# A nanobody against a MarR-type helix-turn-helix protein

The target is an HTH marR-type domain-containing protein from Actinomycetes.

Target sequence: MPLTARSDFAVLAALEEYGALSQADLGRRLGLDRNDVSGIVTRLQTGGHLDRQADPGDRRRNLVTINQAGRRYLEQIQRNADKAQAELLSSLDEDERRQLHALLVKVLEGHKPEPA

Starting nanobody, numbered sequentially along the chain: QVQLQESGGGVVGPGGSLRLACAFSGRTSDIYVSAWFRQTPGEERDFVAAINWNNGRASYGDFVEGRFTITRDNAKNTVNLQMNFLKPEDTADYYCAALLRRVGGDNRWYWGQGTQVTVSS

All structures and outcomes here are computed, so a prediction, not an experiment, decides how each variant fares.

## The three CDR loops

W109N, in the binder's CDR3, ranks lower than the starting design. Trp109 makes only glancing contact with the target's Gln53, Asp55, Leu63 and Thr65, yet with asparagine the nanobody can no longer be placed reliably. The large ring may cover this surface or support its own loop in a way that a small amide cannot.

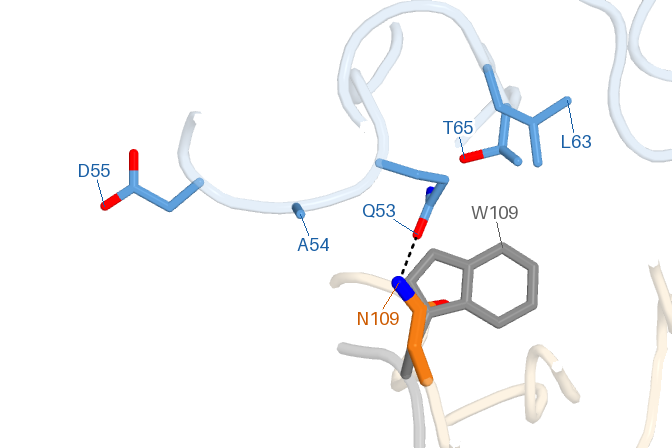
W109N beside target residues Gln53, Ala54, Asp55, Leu63 and Thr65, with the old side chain in gray, the new one in orange and the target's residues in blue. The close-ups each come from a single predicted structure, whose polar contacts are dashed; only those that persist from model to model count as bonds in the text.

A58M, in CDR2, comes out level with the starting design, which remains the running best. Ala58 brushes the target's Tyr18, and methionine adds only a light touch on Arg29. Elsewhere, binder Arg101 gains a salt bridge to target Glu16 and binder Asn107 a hydrogen bond to the backbone of target Ile66, without any evident benefit.

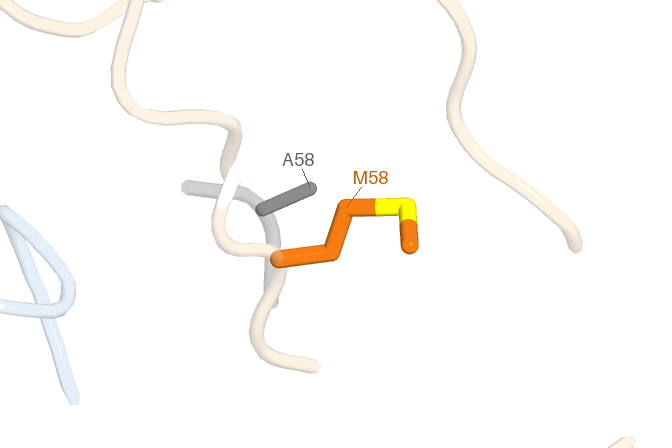
A58M, with no target residue near enough to be drawn.

The CDR1 substitution V33N falls behind in the prediction. Val33 rests against Gly19 in a target loop, whereas the asparagine variant has no dependable position on the target. Glycine leaves its backbone exposed, and a compact nonpolar side chain probably suits that surface better than an amide that needs hydrogen-bond partners.

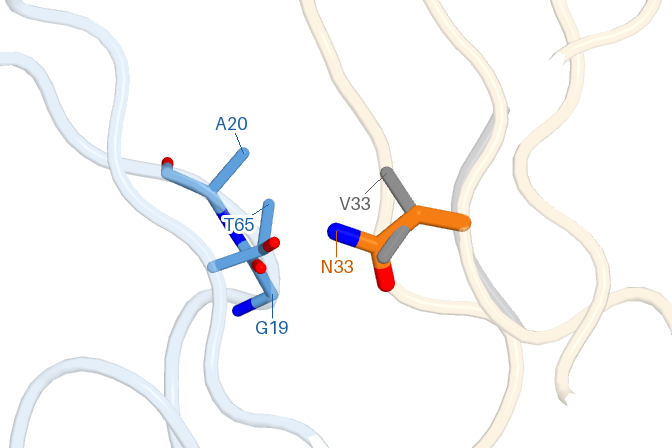
V33N laid onto the earlier design's pose, with target residues Gly19, Ala20 and Thr65.

With N55T in CDR2, the nanobody is expected to be a stronger binder, and this variant becomes the running best. Threonine keeps the hydrogen bond that Asn55 makes to the backbone of the target's helical Glu17 and also lies against that residue. Binder Asn52 gains contact with target Tyr18. The advantage plausibly comes from a closer fit around a preserved polar bond.

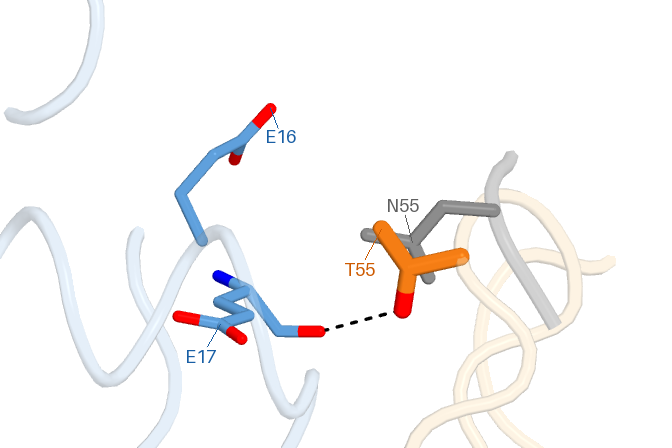
N55T with target residues Glu16 and Glu17.

## The target's Glu17 helix and Thr65 strand

S59G/L99K, which alters CDR2 and CDR3 together, ranks below the running best. Glycine gives up the hydrogen bond from Ser59 to the backbone of target Ala20 and only skims the target's Leu21 and Asp25. Lys99 retains leucine's contact with target Thr65, adds a hydrogen bond to it and forms a salt bridge with target Asp51. The lost serine bond may outweigh these gains, or the lysine may be costly to bury; the pair cannot distinguish the two.

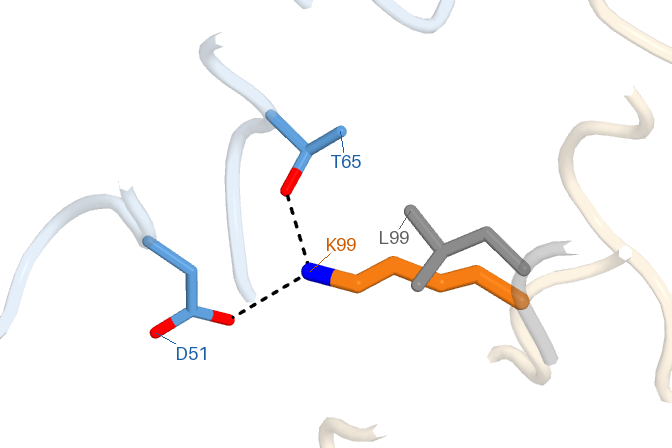
L99K with target residues Asp51 and Thr65.

R57Y, in CDR2, is predicted to weaken binding. Both arginine and tyrosine lie along the target's Glu17 and Tyr18, but only arginine forms a salt bridge with Glu17. The binder's Asn52 also loses its hydrogen bond to the Glu17 backbone, and Thr55 its close fit there. The charge pair seems to help hold this whole loop against the helix.

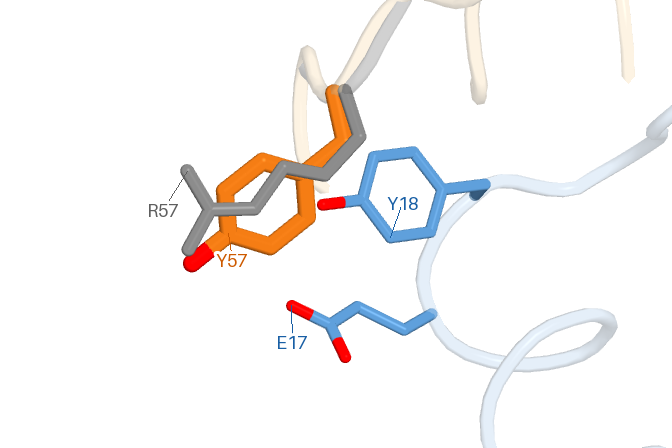
R57Y with target residues Glu17 and Tyr18.

In CDR3, R101G leaves the ranking about where it is and is not kept. Arg101 presses against the target's Arg71, bringing like charges together. Glycine removes that pairing, and its backbone hydrogen-bonds to the target's Gln68 and Arg71. These apparent gains may be offset by lost side-chain contact or a more flexible loop.

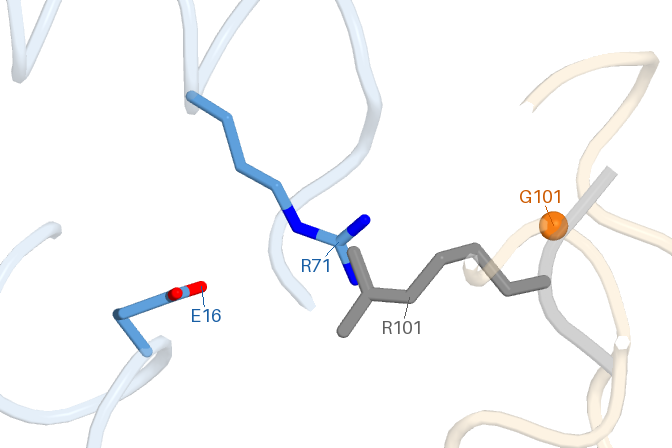
R101G with target residues Glu16 and Arg71.

T55S/W109M, in CDR2 and CDR3, comes out far behind. In the running best, Thr55 bonds to and fits against target Glu17, while Trp109 sits on the target's Ala54 and Leu63. With both side chains reduced, the prediction finds no convincing arrangement of the complex. W109N makes the missing ring a reasonable suspect, although the loss of threonine's methyl group may contribute.

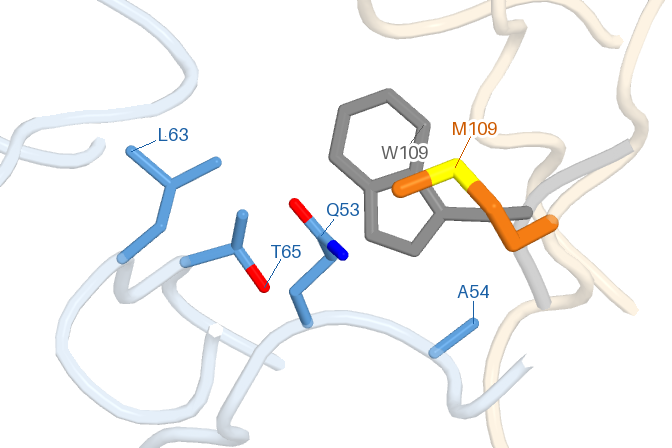
W109M laid onto the earlier design's pose, with target residues Gln53, Ala54, Leu63 and Thr65.

L99I, in CDR3, ranks higher and joins N55T in the running best. Isoleucine meets target Thr65 just as leucine does, and the new contacts appear further along the loop. The backbone of binder Asn107 hydrogen-bonds to target Asp51, and binder Asp106 settles against Asp51 despite their shared charge. Branching nearer the backbone may steer CDR3 toward this strand.

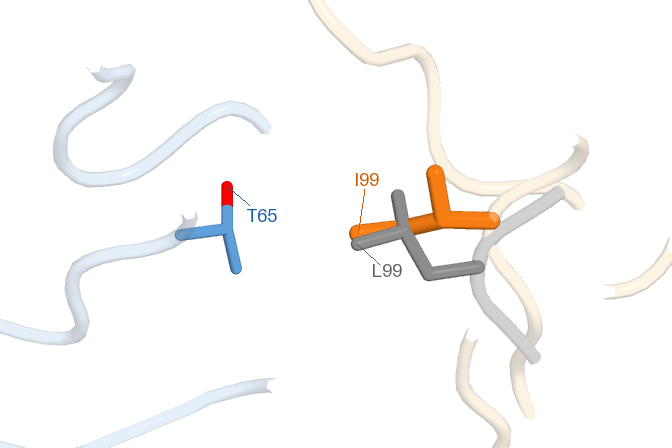
L99I with target residue Thr65.

## The target's Gly19 loop and neighboring helices

S59A, in CDR2, is expected to give a much weaker binder. Alanine lacks the hydroxyl with which Ser59 can bond to the backbone of target Ala20, and the variant's placement becomes uncertain. Since the two side chains differ by just an oxygen atom, this bond is probably an anchor. Its loss could also account for the result of S59G/L99K.

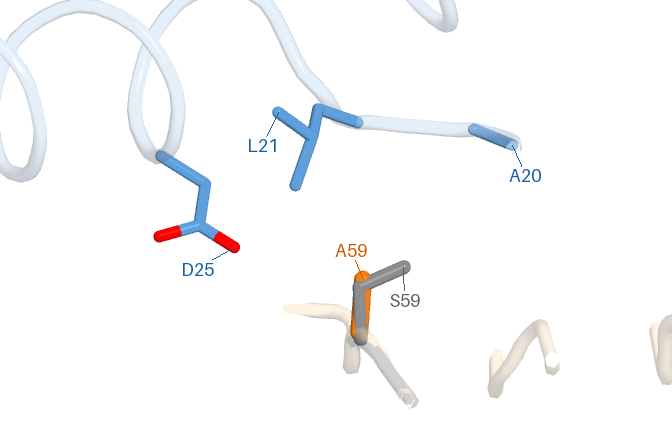
S59A laid onto the earlier design's pose, with target residues Ala20, Leu21 and Asp25.

The prediction puts Y32K, in CDR1, behind the running best. Tyr32 loosely borders the target's Leu15, Glu16, Gly19, Ile66 and Arg71. Lysine instead lies against Arg71, placing one positive charge beside another. Repulsion and the removal of a ring from a partly nonpolar patch are both plausible costs.

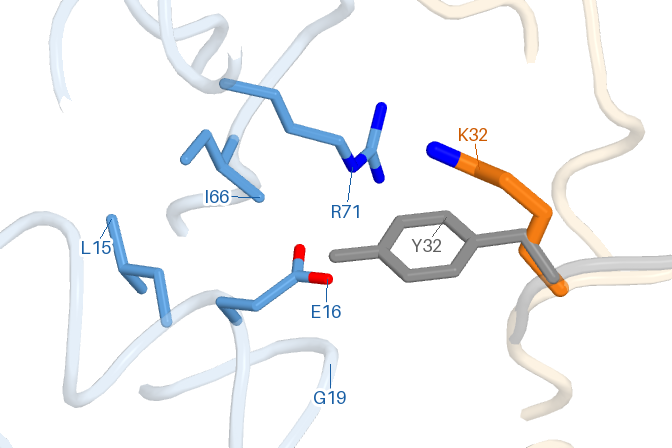
Y32K with target residues Leu15, Glu16, Gly19, Ile66 and Arg71.

T55K/R101Q, spanning CDR2 and CDR3, ranks about the same and is not carried forward. Lys55 trades threonine's bond to the target backbone for salt bridges with Glu16 and Glu17. Gln101 replaces arginine's like-charge pairing with a hydrogen bond to target Arg71, and also bonds to the target's Ile66 backbone and touches Asn67. Binder Tyr32 gains bonds to the target backbone at Leu15 and Gly19. However, binder Ile99 loses its contact with target Thr65, and binder Asn107 a bond to target Asp51, so gains and losses may cancel.

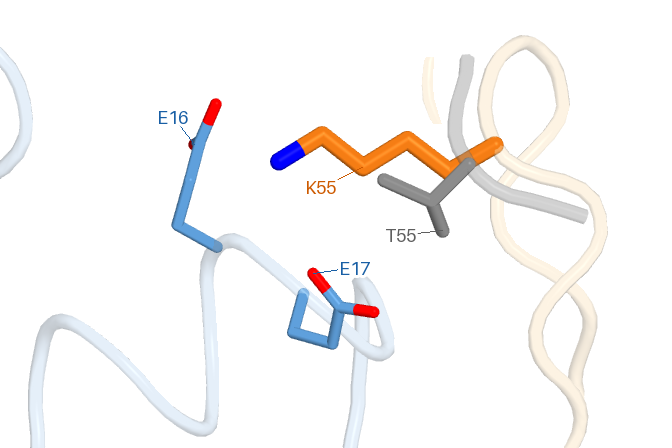
T55K with target residues Glu16 and Glu17.

G104N, in CDR3, makes no clear difference, and the running best stands. Gly104 grazes the target's Gln68 and Arg72, and asparagine grazes only Arg72. Binder Tyr32 picks up contacts with target Gly19 and Ile66, and binder Arg101 a salt bridge with target Glu16, while binder Ile99 slips off target Thr65. Position 104 itself appears peripheral.

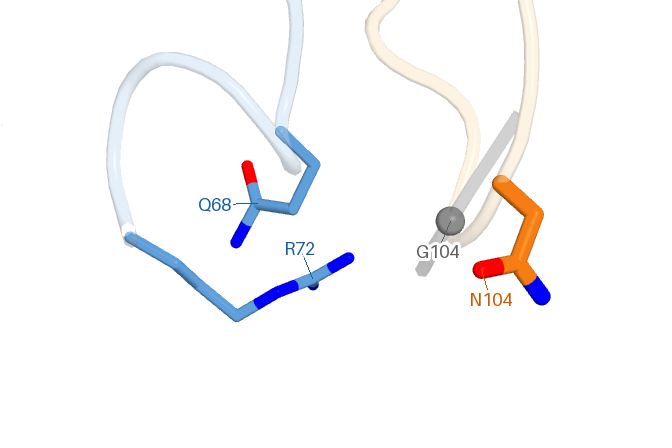
G104N with target residues Gln68 and Arg72.

## The target's acidic side chains and their surroundings

N54R/D106P, in CDR2 and CDR3, comes out ahead in the prediction, and both substitutions are kept. Asn54 has no consistent partner, whereas arginine reaches target Glu16 to form a salt bridge. Proline removes the carboxylate that Asp106 holds against target Asp51, leaving only faint contact. Both changes make electrostatic sense on an acidic surface, but neither can be credited separately.

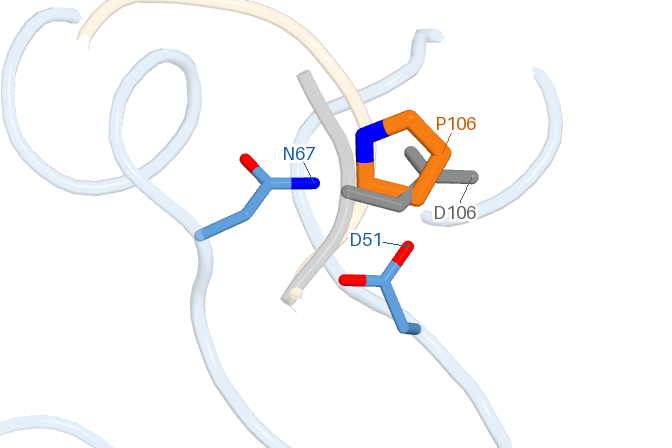
D106P with target residues Asp51 and Asn67.

R57T/P106E, in the same two loops, ranks lower than this new running best. Thr57 still touches the target's Glu17 and Tyr18 but lacks arginine's salt bridge, as in R57Y. Glu106 returns a negative charge to the side of target Asp51, which proline scarcely reaches. The lost attraction, the renewed repulsion or both could be responsible.

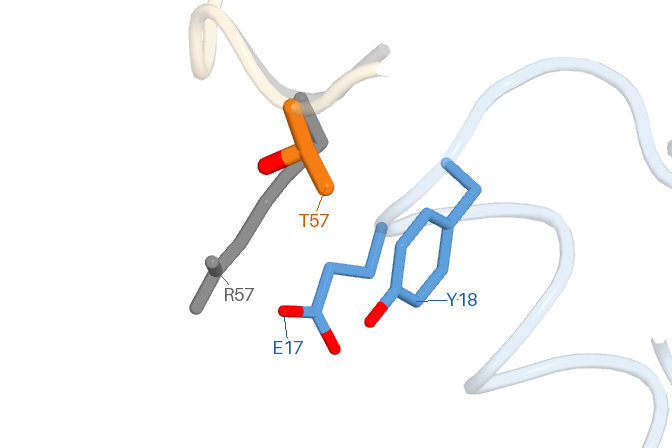
R57T with target residues Glu17 and Tyr18.

Y32F/G104S, in CDR1 and CDR3, is expected to bind more strongly and becomes the running best. Where Tyr32 rests on target Gly19, Phe32 fits against the target's Glu16, Gly19 and Ile66. Neither glycine nor serine at binder position 104 holds a steady contact. In the framework, Glu44 is no longer close to the like charge of target Asp58. A ring that seats better without its hydroxyl is a plausible explanation, though serine could also influence the shape of CDR3.

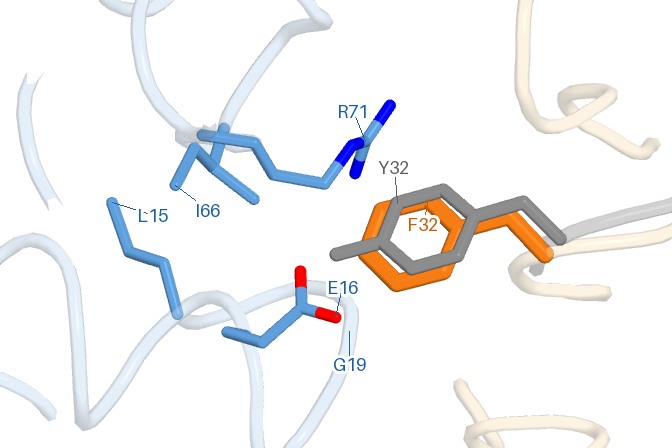
Y32F with target residues Leu15, Glu16, Gly19, Ile66 and Arg71.

The CDR2 pair A50I/S59D ranks far lower. Isoleucine turns the light touch of Ala50 on target Ala20 into firm contact. Asp59 loses serine's bond to the Ala20 backbone and, although it pairs with target Arg29, sits near the negative charge of target Asp25. Binder Phe37 also leaves target Leu63, and binder Asn107 loses a bond to target Asp51. A charged aspartate cannot replace serine as a hydrogen-bond donor, which may explain the result, but the bulk of Ile50 could also displace the binder.

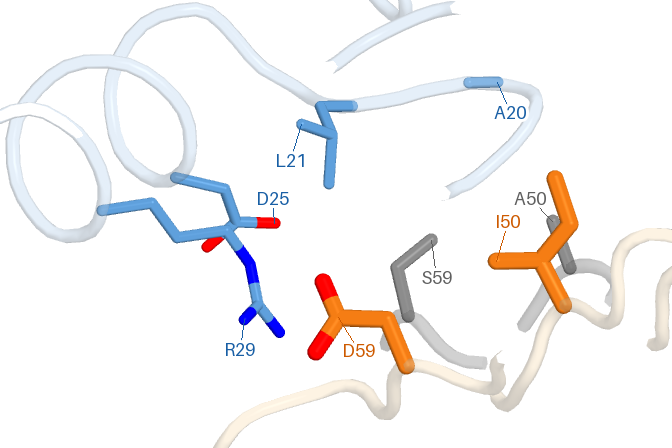
S59D and A50I with target residues Ala20, Leu21, Asp25 and Arg29.

R101Y, in CDR3, comes out about even and is not adopted. Tyrosine keeps the contact with target Arg71 while shedding both arginine's repulsion from that residue and its salt bridge to target Glu16. As with glycine and glutamine here, the changes seem to balance.

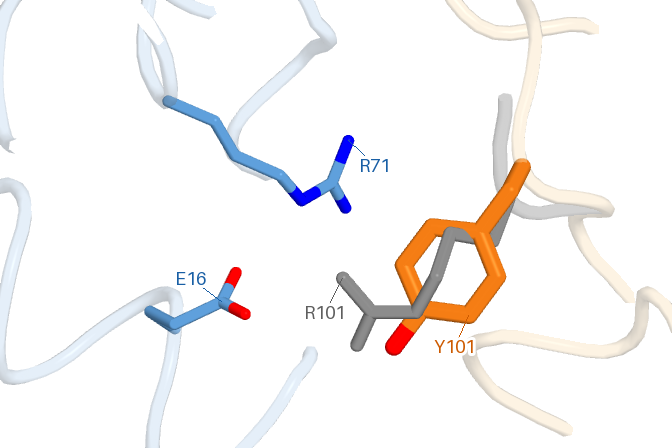
R101Y with target residues Glu16 and Arg71.

## The interface as a whole

The best design overall is the Y32F/G104S variant, which carries Y32F/N54R/N55T/L99I/G104S/D106P relative to the start. It ranks far higher than the starting nanobody, and its interface is predicted with confidence.

Final sequence: QVQLQESGGGVVGPGGSLRLACAFSGRTSDIFVSAWFRQTPGEERDFVAAINWRTGRASYGDFVEGRFTITRDNAKNTVNLQMNFLKPEDTADYYCAAILRRVSGPNRWYWGQGTQVTVSS

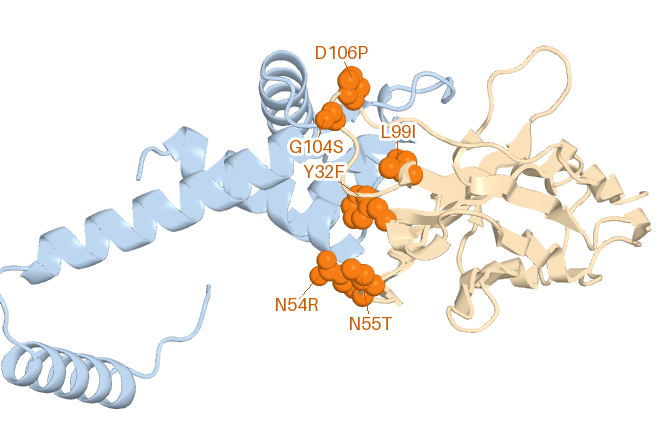
The whole final complex, with the target in pale blue, the binder in pale orange and the side chains that differ from the start as orange spheres.

Along the target's stretch from Glu16 to Ala20, the predictions favor a CDR2 that hydrogen-bonds to the backbone through Asn52, Thr55 and especially Ser59, with Arg57 supplying a salt bridge to target Glu17. From CDR1 they favor nonpolar cover over target Gly19: a compact valine at 33 and an aromatic ring at 32. Support for binder Arg54 is less direct, since it arrives with Pro106 and its salt bridge is not among the final contacts.

On the target's strands, the preferred binder sets a branched Ile99 against Thr65 and gathers the rings of Trp109 and framework Phe37 and Phe47 around Leu63. Binder Asn107 bonds to the target's Asp51, Thr65 and Ile66, while framework Asp46 and Asp62 pair with target Arg61 and Arg28, respectively. Asn107 and the framework contacts are not tested by substitution. Binder positions 101 and 104 tolerate the replacements tried.

The predictions argue against removing the binder's Ser59 hydroxyl, Arg57 charge or Trp109 ring, and against asparagine at 33 or lysine at 32. Less certainly, they disfavor an acid at 106, facing target Asp51. They do not reliably reward extra salt bridges, and instead favor a closer fit that leaves the existing backbone hydrogen bonds intact.